# A nanobody against a winged helix protein

Our target was a winged helix DNA-binding domain-containing protein from Actinomycetes, possibly a single domain of it: MTTKSGAPDPDVLEPDEAFGTLPKLKLAAFLAGCAEAEFGTVAETCAIAGPTLSKAATALEEAGYVRIRKGHVGRRPRTWLSLTAEGRTAFDRHLAALARLTEAGRAQAENVQQ

The starting nanobody, numbered sequentially along its chain, was: DVQLQESGGGLVQAGGSLRLSCAASGSISSLNVIGWWRQAPGKEREFVARIMRDGDILLADSVKGRFTISIDSAENTLALQMNRLKPEDTAVYYCFAIRGGRYWGQGTQVTVSS

Co-folded model of the target and the binder:
Amino acid sequence: MTTKSGAPDPDVLEPDEAFGTLPKLKLAAFLAGCAEAEFGTVAETCAIAGPTLSKAATALEEAGYVRIRKGHVGRRPRTWLSLTAEGRTAFDRHLAALARLTEAGRAQAENVQQ
Amino acid sequence: DVQLQESGGGLVQAGGSLRLSCAASGSISSLNVIGWWRQAPGKEREFVARIMRDGDILLADSVKGRFTISIDSAENTLALQMNRLKPEDTAVYYCFAIRGGRYWGQGTQVTVSS
């Protein structure tokens, strides 16, 4: 289905600014693949410095997208991170928004091939 | 699409109280997240408080013990009760909501004089 128009399509989704930095995006992407992850595992696997990861997690928690759970393994304090249901939905919509922008670019390129 | 309208802002002396309200165009109970951010002159927007659909409440550390966030389902409004106000609480207060996308109100000015 191709559409040619000089006006923006009103159904175009906007990317979510909550995922607008690389640390927030990496964190959300990693958590989308699992139920819960330990802070250190996320930091190591995603190559995000601890303070940076902490800031990203707090920002997503404020948006209602991430849950931060504190506890212990033995005597060692541990922190676990997970996406909320709202966060999983928001991340999926964010990816869909990016995919739609890519398709808009493909449609524009095909339209130019007169 | 969600339309949000704040009210209840104004000028108050330090130590005083204000109650902000936010009316939503659709049912508030259908929103995944609803809450408040604020922006002081020359500063970036700052998180204040939010409620998730499951009832989970998060308040910024700077307002804990002074601010209370609540939903009145019968009136379809979000409220922020602000007690023991300080000059540093001076800001434009924005209602925000999440349902698929993120939505913002126009803001209401709160000014706390010493």

Every structure and effect here came from comparing computed predictions, and nothing was measured.

## Met52 to Tyr

We began in the binder's CDR2, where the predicted effect of Met52 to Tyr on binding was strongly unfavorable. Methionine had rested against the target's Gly64, Thr84 and Glu86, but the mutant could not be placed reliably. A rigid ring may have been too bulky there.

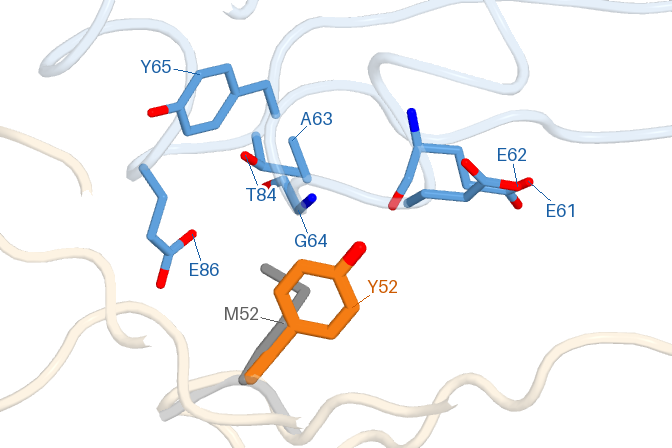
Met52 to Tyr overlaid on the earlier pose near the target's Gly64, Thr84 and Glu86, with the old side chain gray, the new one orange and target residues blue. Throughout, dashed lines are the polar contacts of just the one model drawn; the text goes by what most predictions agree on, which may be fewer bonds.

## Leu58 to Phe

With Leu58 to Phe in the sequence, also in CDR2, predicted affinity was far lower. Leucine had lain against the target's helical Glu61 and Glu62, and phenylalanine left no dependable binding arrangement. Both are hydrophobic, so size or shape was the likelier problem.

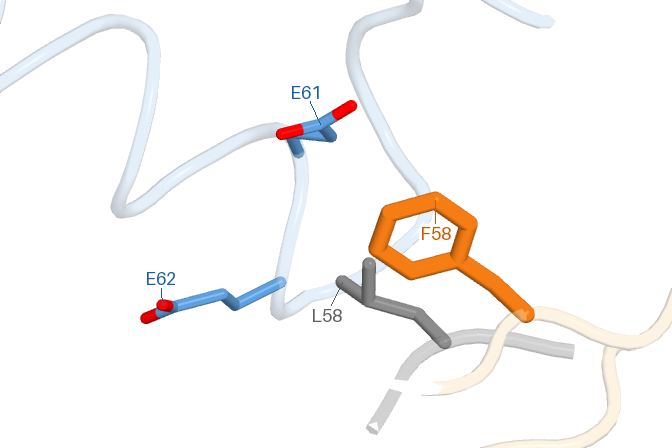
Leu58 to Phe beside the target's Glu61 and Glu62.

## Asn32 to Gly

Bearing Asn32 to Gly in CDR1, the binder was predicted to bind more strongly. Asparagine had leaned on the target's Glu86. Glycine only grazed it, and the binder's Val33 made contact instead, so removing the side chain may have let the loop settle closer. The binder's Asp1 also came near the target's similarly charged Asp11, but this mutant still became the baseline.

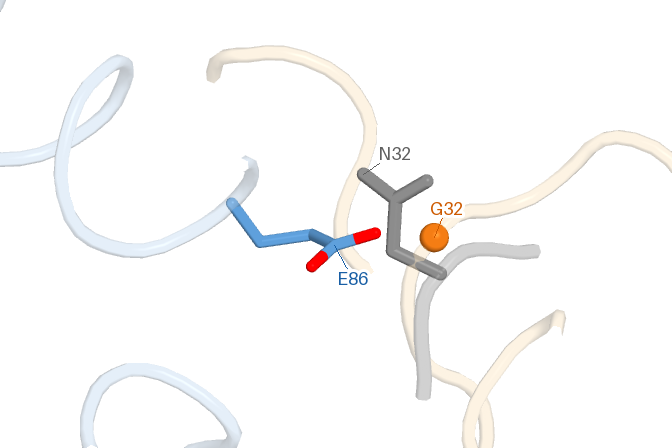
Asn32 to Gly beside the target's Glu86.

## Gly32 to Tyr

For Gly32 to Tyr, the model returned impaired binding. Tyrosine restored a contact between this position and the target's Glu86, while the binder's Val33 lost its own. That fitted the idea that a side chain at 32 kept its neighbor away. We kept glycine.

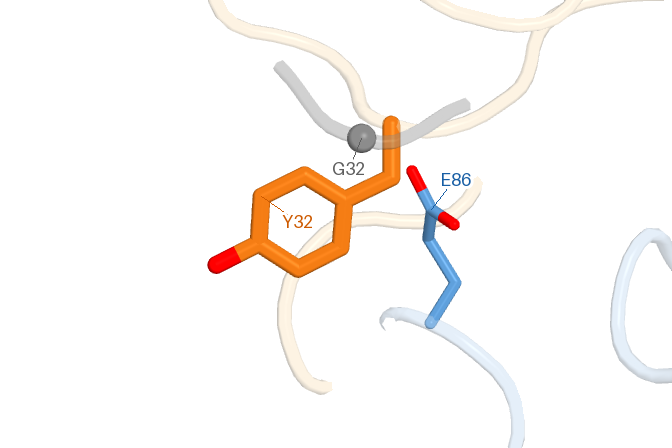
Gly32 to Tyr beside the target's Glu86.

## Met52 to Leu

Once Met52 was changed to Leu, the modelled interaction stayed about as in the baseline. Leucine covered the target's Gly64 as methionine had, and the binder's Val33 reached that glycine too. Another aliphatic side chain evidently suited this patch, but without a clear gain, methionine stayed.

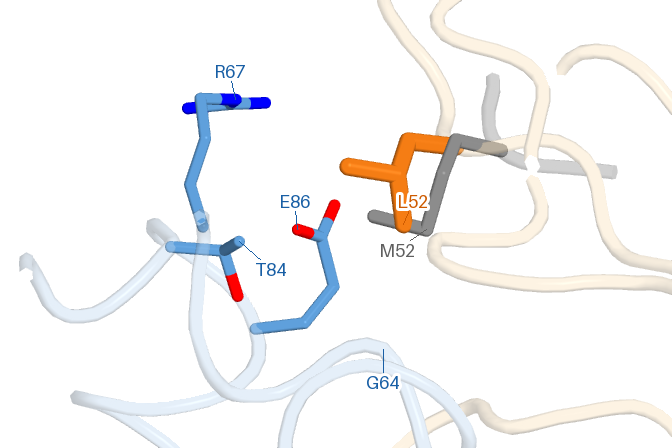
Met52 to Leu near the target's Gly64, Arg67, Thr84 and Glu86.

## Tyr103 to Pro

In CDR3, Tyr103 to Pro had a very unfavorable computed effect on binding. Tyrosine had touched the target's Pro10 and hydrogen-bonded to its Asp11, whereas proline held no lasting contact. The binder shifted, bringing its Ile98 against the target's Ala63 and breaking the salt bridge between its Arg102 and the target's Asp16. Proline's constrained backbone may have distorted the loop.

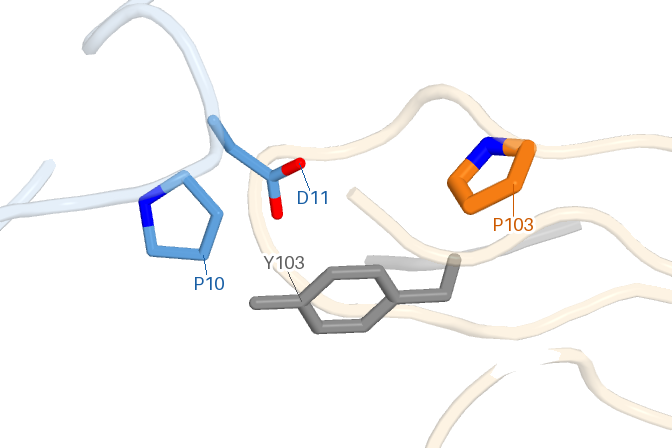
Tyr103 to Pro near the target's Pro10 and Asp11.

## Arg50 to Thr

With Arg50 to Thr in CDR2, expected affinity fell sharply. Arginine had donated a hydrogen bond to the backbone of the target's Glu61, and the mutant had no trustworthy placement. Threonine was probably too short to reach that backbone.

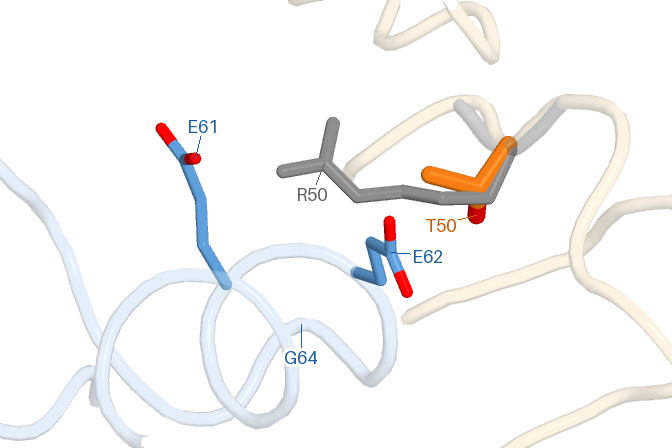
Arg50 to Thr overlaid on the earlier pose near the target's Glu61, Glu62 and Gly64.

## Met52 to Arg

Carrying Met52 to Arg, the binder was predicted to hold the target far less strongly. Where methionine had covered the target's Gly64, arginine touched its Thr84 and approached its Arg67, putting like charges together. The binder's Arg102 also lost its salt bridge. Repulsion plausibly unsettled the wider interface.

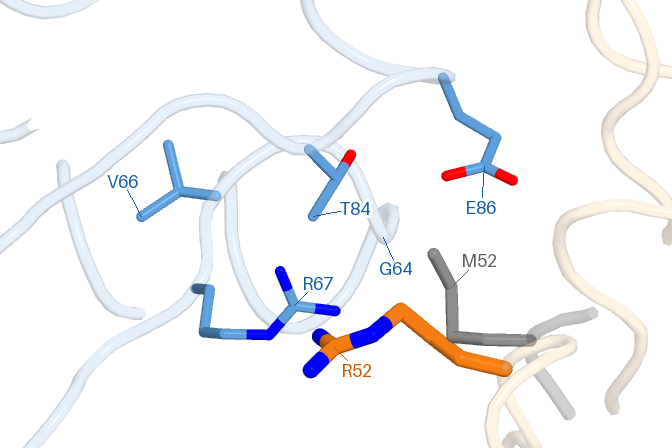
Met52 to Arg near the target's Gly64, Arg67 and Thr84.

## Ile98 to Val

The model's answer for Ile98 to Val, in CDR3, was improved binding. Valine kept isoleucine's contact with the target's Tyr65, and the binder's Arg102 now lay against that tyrosine as well. Trimming one carbon may have let the loop fit more snugly around the ring. This mutant became the baseline, with Gly32 carried along.

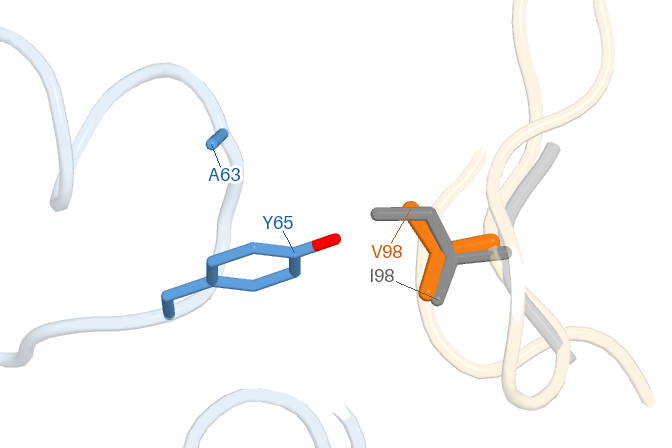
Ile98 to Val near the target's Ala63 and Tyr65.

## Gly101 to Trp

Once Gly101 in CDR3 became Trp, the predicted interaction weakened. Glycine had just brushed the target's Arg93, while tryptophan spread across its Val12, Glu14 and Arg93. Those added contacts did not explain the decline, though the loop may have needed glycine's flexibility.

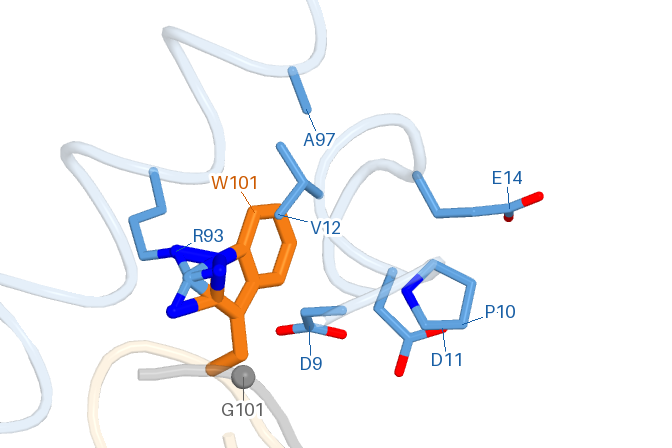
Gly101 to Trp near the target's Val12, Glu14 and Arg93.

## Arg50 to Phe

Arg50 to Phe came out as strongly unfavorable for predicted binding. The model could not settle on a complex. Phenylalanine offered bulk, but its side chain had no donor to replace arginine's hydrogen bond to the target's Glu61 backbone.

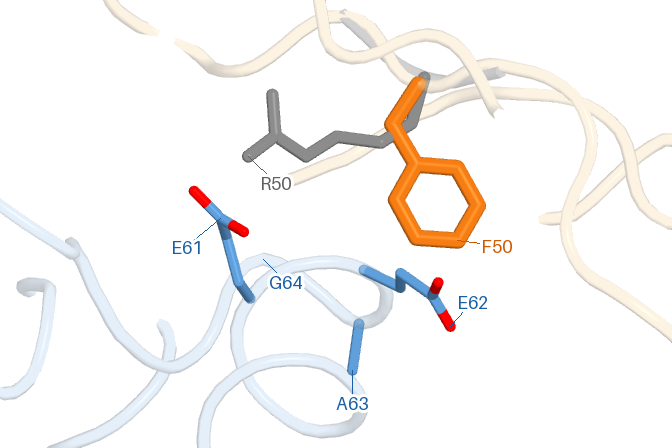
Arg50 to Phe overlaid on the earlier pose near the target's Glu61, Glu62 and Gly64.

## Arg50 to Asn

With Arg50 to Asn in place, computed affinity was much lower, and the binder's position was again uncertain. Asparagine can donate hydrogen bonds, but it is short and neutral, and presumably could not reach the target's Glu61 backbone as arginine had.

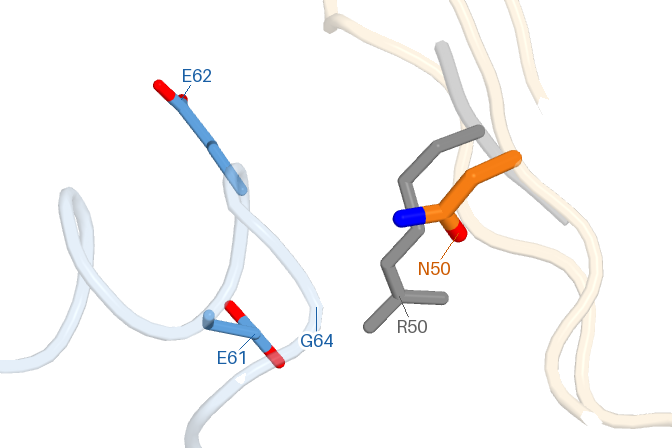
Arg50 to Asn near the target's Glu61, Glu62 and Gly64.

## Arg50 to Lys

Bearing Arg50 to Lys, the binder was expected to bind far more weakly. Lysine kept the positive charge and much of the length, yet gave no reliable complex. Charge alone was therefore not enough, and the bond to the target's Glu61 backbone seemed to need arginine's flat guanidinium group.

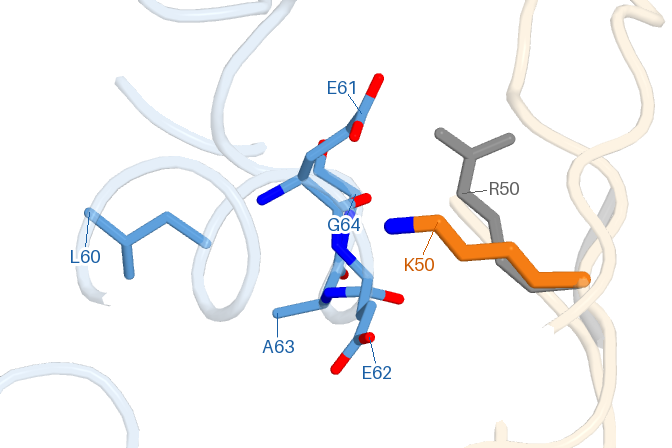
Arg50 to Lys overlaid on the earlier pose near the target's Glu61, Glu62 and Gly64.

## Arg102 to Gly

For Arg102 to Gly in CDR3, the prediction was impaired binding. Arginine had both formed a salt bridge with the target's Asp16 and lain against its Tyr65. Glycine kept neither contact, which likely accounted for the loss.

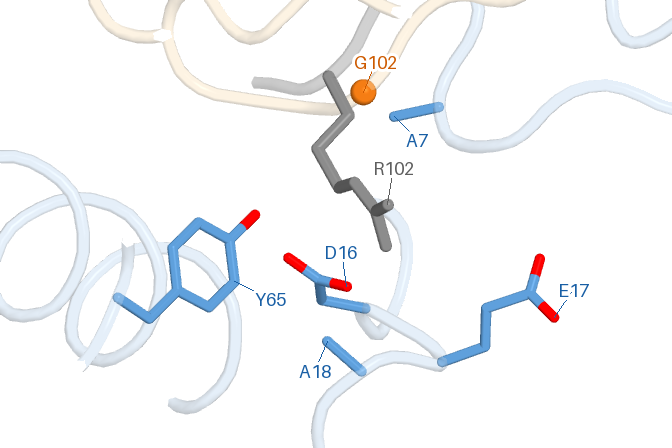
Arg102 to Gly near the target's Asp16 and Tyr65.

## Tyr103 to Phe

Once Tyr103 was replaced by Phe, the modelled interaction was essentially preserved. In this baseline, tyrosine touched the target's Pro10 without the earlier hydrogen bond. Phenylalanine made no consistent contact, and the binder's Asp1 met Pro10 instead. Tyrosine's own contact thus looked dispensable, suggesting that proline had done its harm through the backbone. We kept tyrosine.

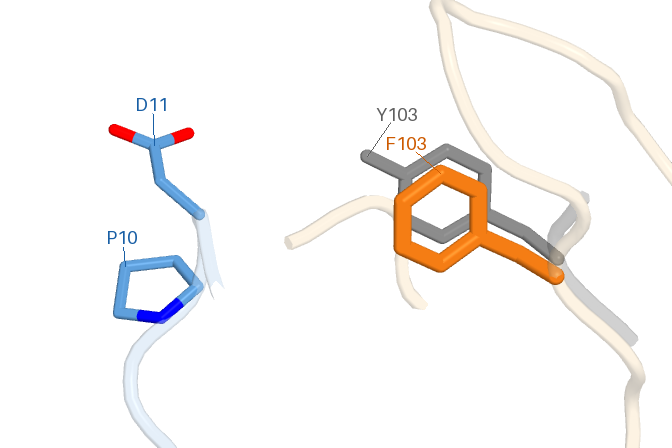
Tyr103 to Phe near the target's Pro10 and Asp11.

## Leu58 to Phe

On the baseline carrying Gly32 and Val98, the predicted effect of Leu58 to Phe was unfavorable. This time the complex held together, with phenylalanine against the target's Glu61 and Glu62 just as leucine had been. The contacts alone gave no explanation, but both backgrounds pointed to a poorer fit for the ring.

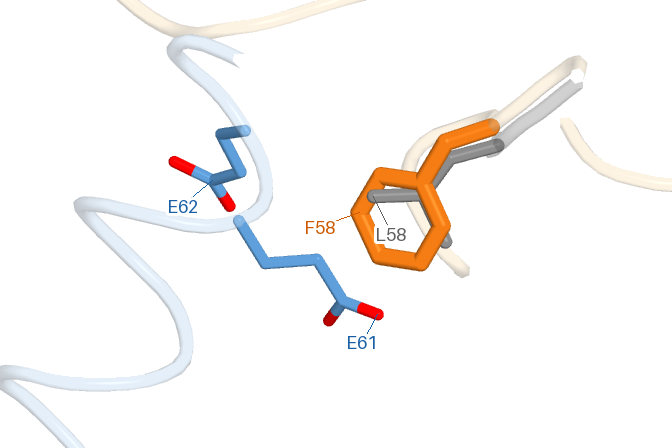
Leu58 to Phe beside the target's Glu61 and Glu62.

## Arg50 to Tyr

With Arg50 to Tyr in the sequence, predicted affinity dropped steeply, and no convincing complex emerged. Tyrosine has a hydroxyl donor, but on a rigid ring it apparently could not reproduce arginine's bond to the target's Glu61 backbone.

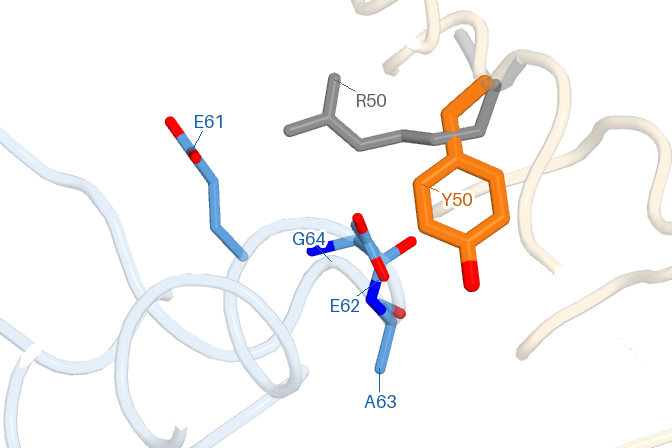
Arg50 to Tyr overlaid on the earlier pose near the target's Glu61, Glu62 and Gly64.

## Arg53 to Lys

Carrying Arg53 to Lys in CDR2, the binder was predicted to bind with about the same strength. Each side chain only skimmed the target's Glu86, so this conservative mutation probably had little to disturb. The baseline stayed as it was.

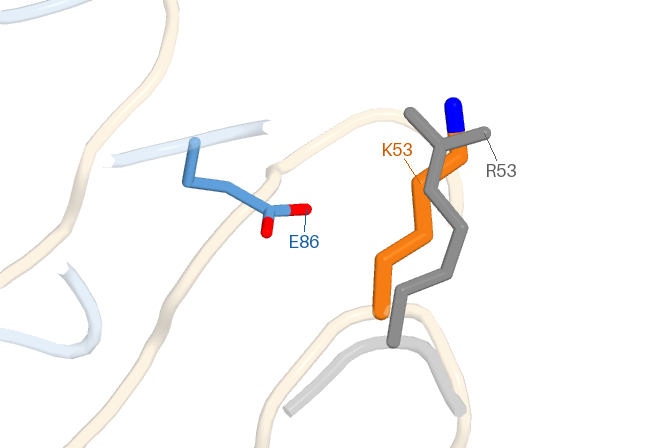
Arg53 to Lys beside the target's Glu86.

## What the predictions favored

The best design carried two mutations, Asn32 to Gly and Ile98 to Val. Its predicted binding was far better than that of the starting nanobody, although its modelled interface was only moderately confident.

Its sequence was: DVQLQESGGGLVQAGGSLRLSCAASGSISSLGVIGWWRQAPGKEREFVARIMRDGDILLADSVKGRFTISIDSAENTLALQMNRLKPEDTAVYYCFAVRGGRYWGQGTQVTVSS

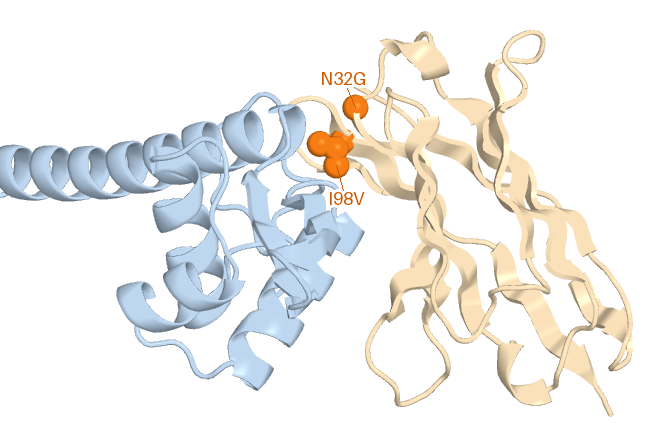
The whole final complex, with the target pale blue, the binder pale orange and the side chains that differ from the start as orange spheres.

So what did this target want? Above all, the predictions favored arginine at binder position 50, hydrogen-bonded to the target's Glu61 backbone, and none of the substitutes tried came close. They also favored the binder's Arg102, pairing with the target's Asp16 and resting on its Tyr65.

Around those anchors, they favored modest aliphatic side chains on the binder: methionine or leucine at 52 over the target's Gly64, leucine at 58 against its Glu61 and Glu62, and valine at 98 against its Tyr65. The binder's Phe47, never varied, also touched the target's Glu62. Glycine was preferred at 32, where it apparently let the binder's Val33 reach the target's Glu86. Position 53 accepted arginine or lysine, and 103 accepted tyrosine or phenylalanine.

The predictions argued against proline at 103, arginine at 52 near the target's Arg67, and the aromatic rings tried at 32, 52, 58 and 101. Both predicted gains came from making a side chain smaller, and each time another binder residue picked up a contact with the target.